# Changing a minibinder against CsoR

The target is the copper-sensing transcriptional repressor CsoR from Bacillota.

Target sequence: MASYKSEKINLLNRLSRIEGQVRGLQNMIEDEKYCVDVLTQIAAVKGALNKVGMKILEKHTHGCVKQAVANDQGEEIINELMEVINKFTK

Starting binder: SMTLKDIVQILARVALAAIEAVKNKKTYDKAMNILNRFAKRVFKKLRKLAGEDSEELKRAKRITELGRIAIKAKYNGDEETLEEAIRLIRQ

All structures here are computed, and every verdict on binding comes from a prediction about the interface, not a measurement.

## Mutant 1

Q: Lys30, in the binder's second helix, touches target Val69 and forms a salt bridge with target Asp72. What does Lys30→Gly do?

A: Predicted binding holds level, and the starting binder remains the working design. Glycine only grazes Val69, which binder Ala31 now contacts. The salt bridge appears dispensable.

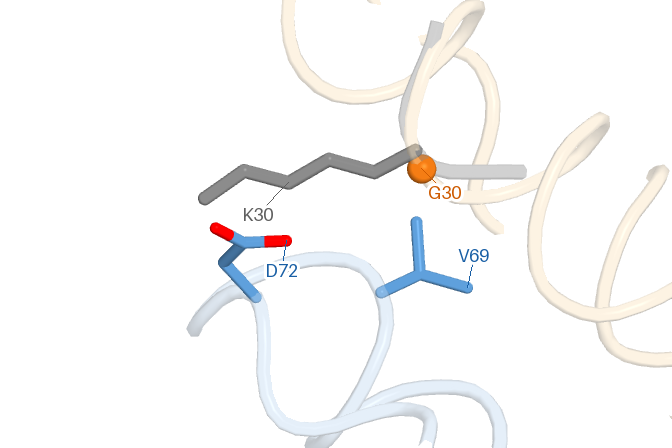
Lys30→Gly beside target Val69 and Asp72, with the old side chain gray, the new one orange and target residues blue. These views use one predicted model apiece and draw its polar contacts as dashes; only those that persist from model to model count as bonds in the text.

## Mutant 2

Q: Met2, in the binder's opening loop, contacts target Met54, Ile85, Phe88 and Thr89, with a backbone hydrogen bond to Phe88. How does Met2→Leu fare?

A: It makes no clear predicted difference and is set aside. Leucine, similarly hydrophobic, trades Thr89 for target Leu57 and keeps the rest.

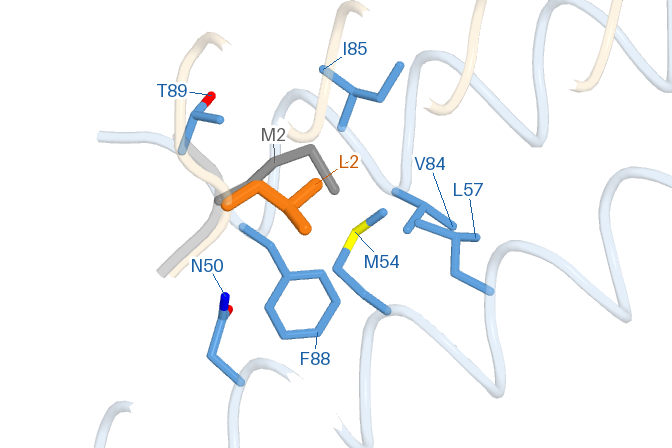
Met2→Leu near target Met54, Leu57, Ile85 and Phe88.

## Mutant 3

Q: In the binder's first helix, Glu20 hydrogen-bonds to target His62 and pairs with Lys66, while Ala21 touches target Val69. In its second, Phe38 lies against target Ile78, Leu81, Met82 and Ile85. What follows from Glu20→Ile, Ala21→Met and Phe38→Leu?

A: A large predicted loss rules them out. Ile20 cannot make the polar bonds, Met21 adds Lys66, and Leu38 reaches only Ile78 and Met82. Lost bonds and thinner hydrophobic coverage could both contribute.

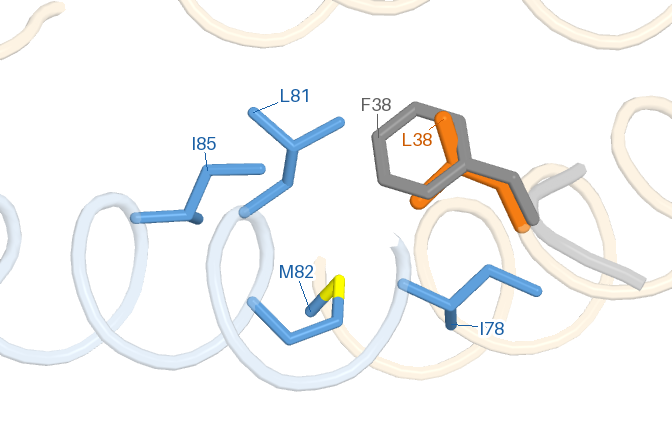
Phe38→Leu facing target Ile78, Leu81, Met82 and Ile85.

## Mutant 4

Q: Binder Val42, in the second helix, just brushes target Met82. What about Val42→Leu?

A: The prediction hardly moves, so valine stays. Leucine meets Met82 more fully, apparently to little benefit.

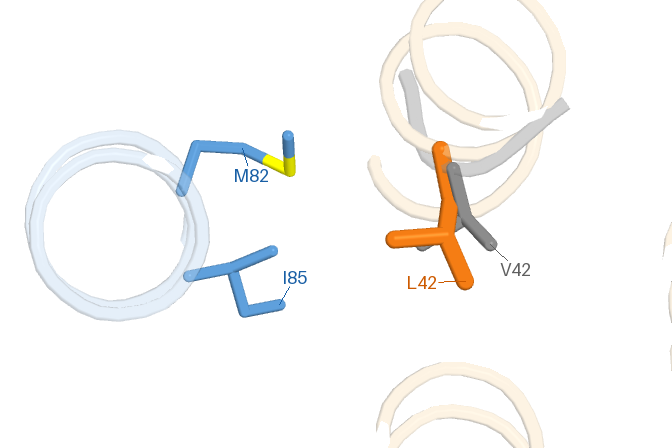
Val42→Leu beside target Met82 and Ile85.

## Mutant 5

Q: Arg13, in the binder's first helix, rests against target Glu58. What happens with Arg13→Phe?

A: This is a predicted gain, and Phe13 enters the working design. The ring spans target Met54, Glu58 and Thr61, and binder Gln9 picks up Met54 as Met2 and Ile10 leave it. Arginine made no salt bridge with Glu58, so an uncharged residue may suit this partly nonpolar site better.

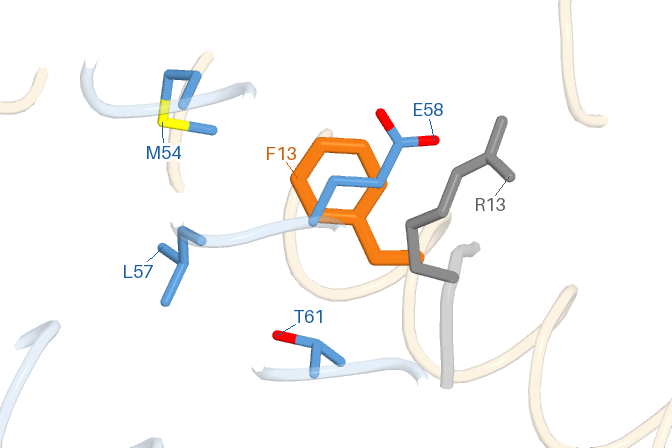
Arg13→Phe with target Met54, Leu57, Glu58 and Thr61.

## Mutant 6

Q: Binder Phe13 now covers target Met54, Glu58 and Thr61. What is the effect of Phe13→Asn?

A: The two come out about even in prediction, and Phe13 stays. Asparagine touches only Glu58, while binder Ile10 regains Met54 and Lys45 hydrogen-bonds to target Thr89. The earlier gain may therefore owe as much to removing arginine as to adding a ring.

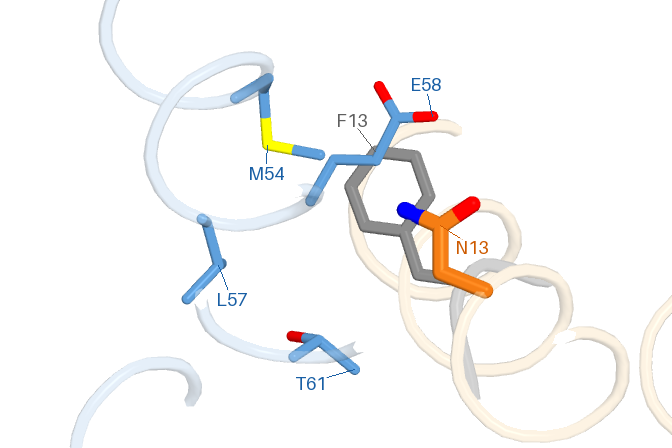
Phe13→Asn with target Met54, Glu58 and Thr61.

## Mutant 7

Q: In the binder's first helix, Asp6 hydrogen-bonds to target Asn50 and touches Met54, and Ile7 meets target Ile85 and Thr89. In its second, Arg37 pairs with target Glu75 and touches Ile78. How do Asp6→Ser, Ile7→Phe and Arg37→Met fare?

A: Predicted binding is much the same, and none is kept. Both polar bonds go, and binder Met2 leaves target Ile85 and Phe88. Phe7 contacts target Met82 and Ile85, and Met37 stays against Glu75 and Ile78, so hydrophobic contact may offset the losses.

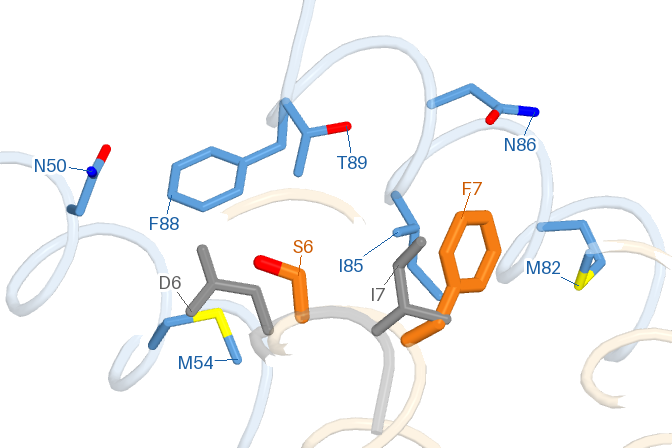
Ile7→Phe and Asp6→Ser near target Asn50, Met54, Met82 and Ile85.

## Mutant 8

Q: Binder Met2 touches target Ile85, Phe88 and Thr89, and bonds to the Phe88 backbone. What does Met2→Ser do?

A: Neither gain nor loss is predicted, and methionine remains. Serine makes no lasting contact, though binder Thr3 takes up Thr89. This loop seems to contribute little.

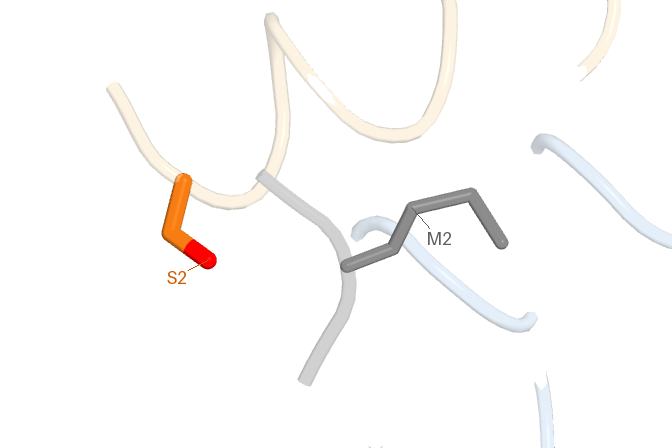
Met2→Ser, with the old binder overlaid on the new pose and no target residue near enough to draw.

## Mutant 9

Q: Ile34, in the binder's second helix, sits against target Ala68, Val69 and Gly74. What comes of Ile34→Val?

A: The predicted result is a tie, leaving Ile34 in place. Valine only skims target Val65, Val69, Gly74 and Ile78, so a looser hydrophobic fit seems tolerable.

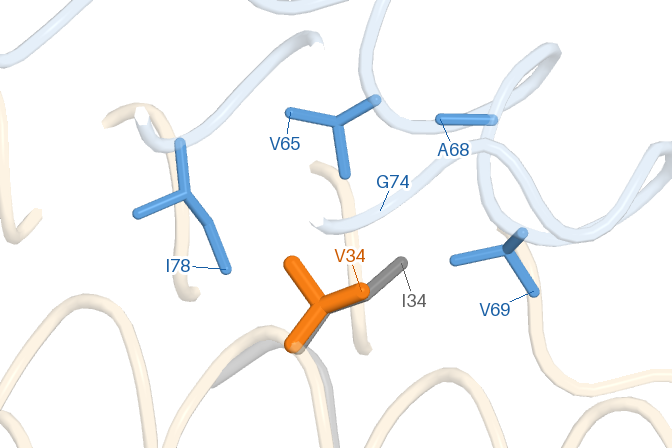
Ile34→Val among target Val65, Ala68, Val69, Gly74 and Ile78.

## Mutant 10

Q: Binder Asp6 engages target Asn50 and Met54, and Phe38 covers the patch around target Leu81. Binder Arg41, in the second helix, hydrogen-bonds to target Asn79 and touches Met82. What about Asp6→Thr, Phe38→Trp and Arg41→His?

A: They bring a predicted loss and are dropped. Tryptophan keeps the ring's partners, but the Asn50 and Asn79 bonds vanish and binder Met2 leaves target Ile85 and Phe88. Mutant 7 tolerated losing the Asn50 bond and those Met2 contacts, which casts suspicion on Trp38 or His41.

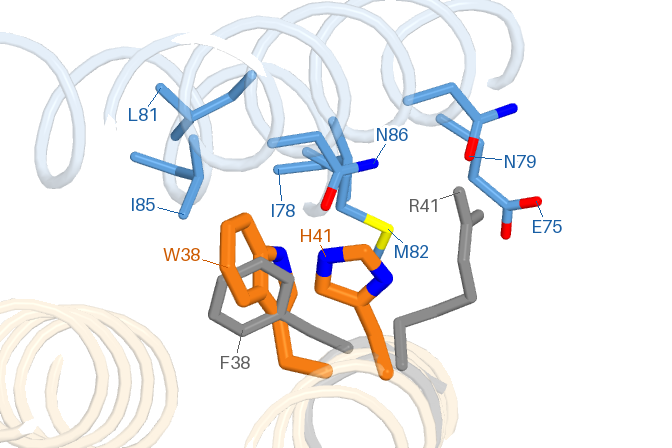
Phe38→Trp and Arg41→His near target Ile78, Asn79, Leu81, Met82 and Ile85.

## Mutant 11

Q: Binder Phe13 spans target Met54, Glu58 and Thr61, and Ile34 meets target Ala68, Val69 and Gly74. Binder Lys45, in the second helix, touches target Ile85 and hydrogen-bonds to Asn86. How do Phe13→Ile, Ile34→Leu and Lys45→Ile fare?

A: The prediction is a loss, so the working design stands. Ile13 gives up Met54, Leu34 contacts target Val65 and Gly74, and Ile45 touches only target Met82. The missing Asn86 bond is one possible cause, but it is not isolated.

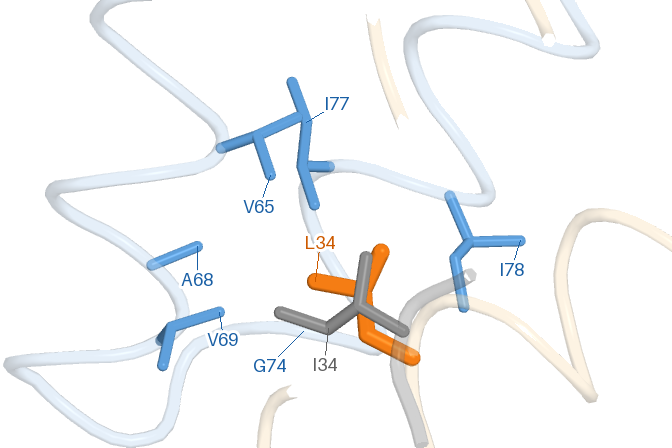
Ile34→Leu among target Val65, Ala68, Val69 and Gly74.

## Mutant 12

Q: Binder Ile34 lies by target Ala68, Val69 and Gly74, Phe38 covers target Ile78, Leu81, Met82 and Ile85, and Val42 brushes Met82. What follows from Ile34→Val, Phe38→Arg and Val42→Leu?

A: The mutant is discarded with a large predicted loss. Val34 keeps Ala68, and Leu42 meets Met82. Arg38 pairs with target Glu75 but retains only Ile78 of the hydrophobic patch. The other changes were each neutral alone, so replacing the ring with a charge is the likeliest cause.

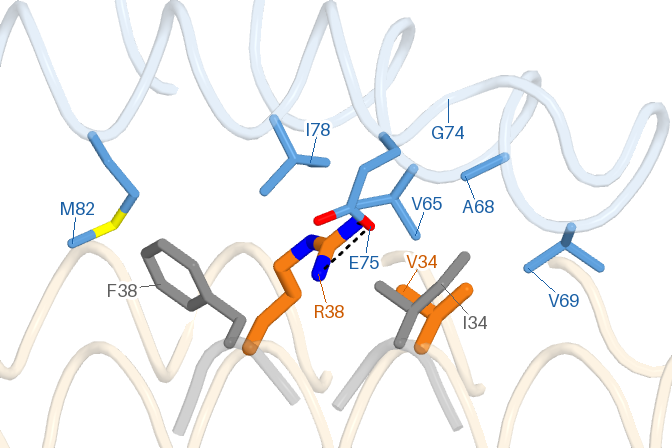
Phe38→Arg and Ile34→Val near target Ala68, Glu75, Ile78 and Met82.

## Mutant 13

Q: Binder Met2 contacts target Ile85, Phe88 and Thr89, Phe13 contacts target Met54, Glu58 and Thr61, and Arg37 contacts target Glu75 and Ile78. What do Met2→Glu, Phe13→Leu and Arg37→Ala do?

A: A loss is predicted, and none carries forward. Glu2 disengages, Leu13 keeps only Glu58, and Ala37 scarcely reaches Ile78. Similar retreats at positions 2 and 13 were tolerated singly, so the cost may lie in shortening residue 37 or in the combination.

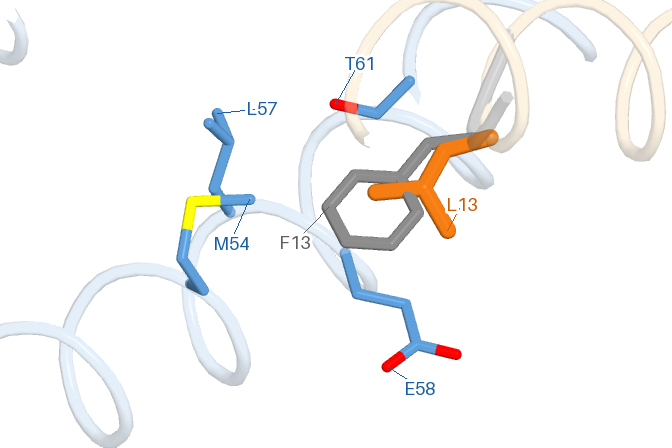
Phe13→Leu with target Met54, Glu58 and Thr61.

## Mutant 14

Q: Ala17, in the binder's first helix, sits against target His62 and Val65. Binder Met2 lies by target Phe88, and Phe38 covers the target's Leu81 patch. What happens with Met2→Leu, Ala17→Met and Phe38→Trp?

A: The predicted loss is large, and the changes are rejected. No reliable binding pose emerges, so contacts cannot explain it. Leu2 and Trp38 each allowed a pose earlier, suggesting that methionine may crowd position 17.

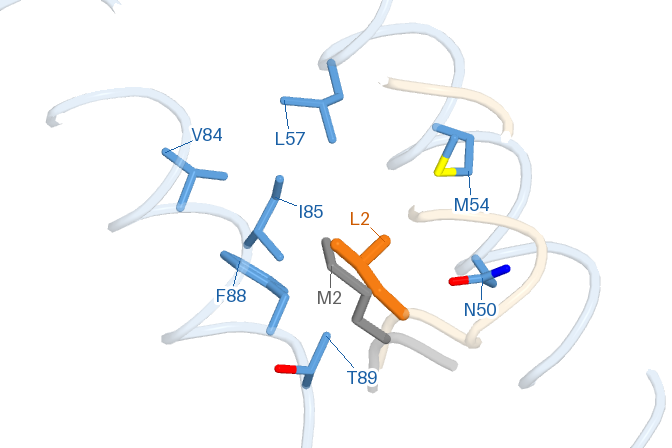
Met2→Leu near target Ile85, Phe88 and Thr89.

## Mutant 15

Q: In the working design, binder Lys30 touches only target Val69. How does Lys30→Arg fare?

A: Arg30 earns a predicted gain and joins the working design. It hydrogen-bonds to the backbone of target Val69 and Ala70 and forms a salt bridge with Asp72. Since glycine matched a salt-bridged lysine, the benefit probably comes from the guanidinium group's added backbone bonds.

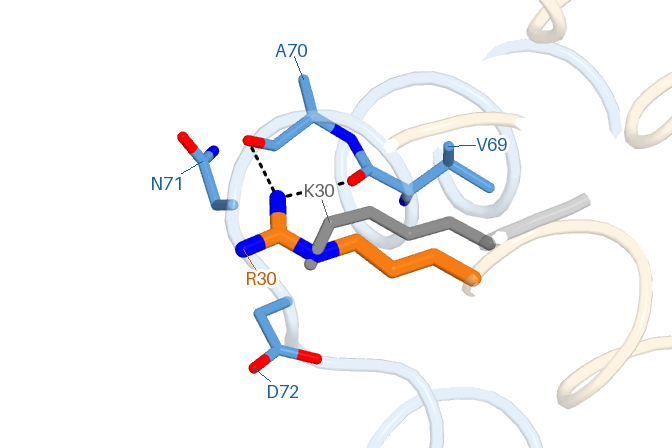
Lys30→Arg beside target Val69, Ala70 and Asp72.

## Mutant 16

Q: Binder Ala17 meets target His62 and Val65, Phe38 covers the target's Leu81 patch, and Leu49, in the second helix, grazes target Thr89. What about Ala17→Lys, Phe38→His and Leu49→Asn?

A: A large predicted loss leaves the working design unchanged. The binder cannot be placed with confidence, so there are no contacts to consult. Bulk at 17 and polarity at 38 are both plausible causes.

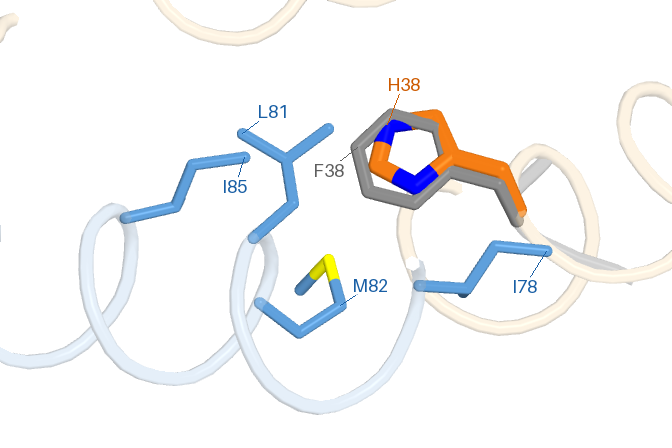
Phe38→His with target Ile78, Leu81, Met82 and Ile85.

## Mutant 17

Q: Ile10, in the binder's first helix, touches target Leu57 and Ile85. Binder Lys23, in a loop, and Ile63, in the third helix, make no sustained contact. What comes of Ile10→Thr, Lys23→Glu and Ile63→Val?

A: Together they give a predicted gain, and all enter the working design. Thr10 keeps only Leu57, and Glu23 and Val63 stay off the target. Binder Phe13 adds Leu57, and Arg37 meets target Ile78. These small shifts neither clearly explain the gain nor single out a change.

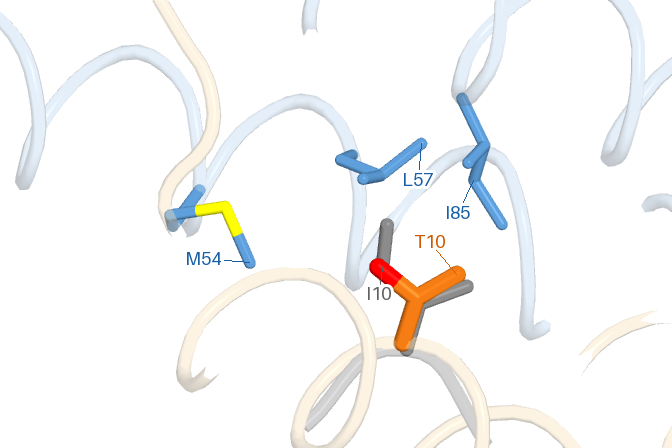
Ile10→Thr near target Met54, Leu57 and Ile85.

## Mutant 18

Q: Gln9, in the binder's first helix, touches target Met54. Binder Phe13 spans target Met54, Leu57, Glu58 and Thr61, and Ile34 meets target Ala68, Val69 and Gly74. What do Gln9→Met, Phe13→Tyr and Ile34→Ala do?

A: They amount to a predicted loss and are not adopted. Met9 keeps Met54, Tyr13 loses Leu57, and Ala34 only brushes target Ile78. Alanine may be too small where valine sufficed, though the other changes could contribute.

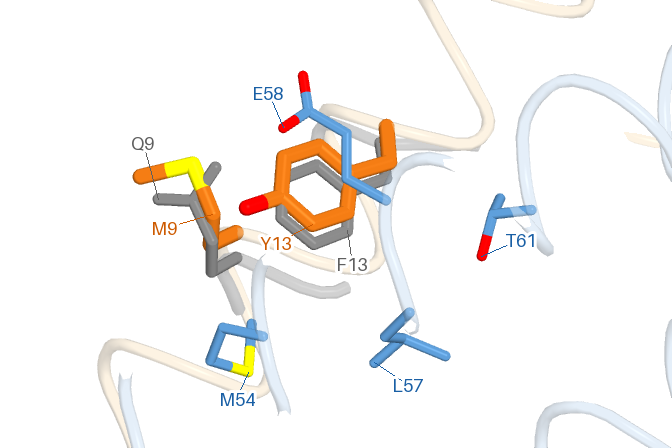
Phe13→Tyr and Gln9→Met near target Met54, Leu57, Glu58 and Thr61.

## The resulting design

Mutant 17 is the best overall, with a confidently modelled interface and a large predicted gain over the start. It carries Ile10→Thr, Arg13→Phe, Lys23→Glu, Lys30→Arg and Ile63→Val.

Final binder: SMTLKDIVQTLAFVALAAIEAVENKKTYDRAMNILNRFAKRVFKKLRKLAGEDSEELKRAKRVTELGRIAIKAKYNGDEETLEEAIRLIRQ

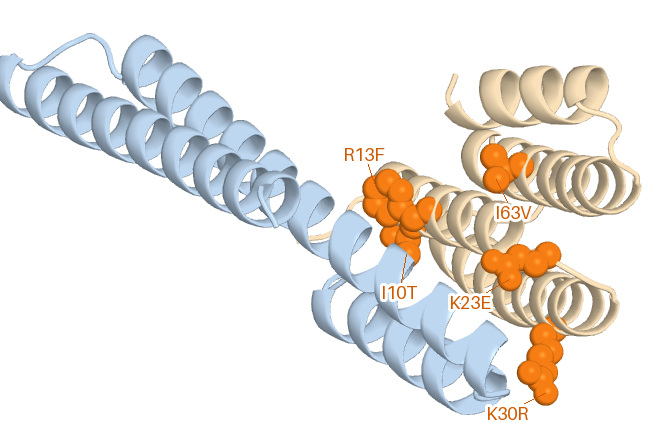
The final complex, with the target pale blue, the binder pale orange and side chains that differ from the start as orange spheres.

## What CsoR wants from a binder

The binder's first two helices carry the interface. The predictions favor phenylalanine at binder position 38, against target Ile78, Leu81, Met82 and Ile85. Every mutant replacing it does worse, although always alongside other changes. They also favor arginine at 30, reaching the backbone of target Val69 and Ala70 as well as Asp72, and an uncharged residue at 13, where phenylalanine and asparagine perform alike.

With less certainty, they favor a small alanine at 17 against target His62 and Val65, and isoleucine or valine at 34. Binder Glu20, Arg41 and Lys45 seem worth keeping for their polar bonds to target His62 and Lys66, Asn79, and Asn86, respectively. Thr10, Glu23 and Val63 are supported only as a set, while positions 2 and 42 tolerate some variation.

The predictions argue against long side chains at 17, smaller or polar ones at 38, and combinations that cut 34 or 37 down to alanine.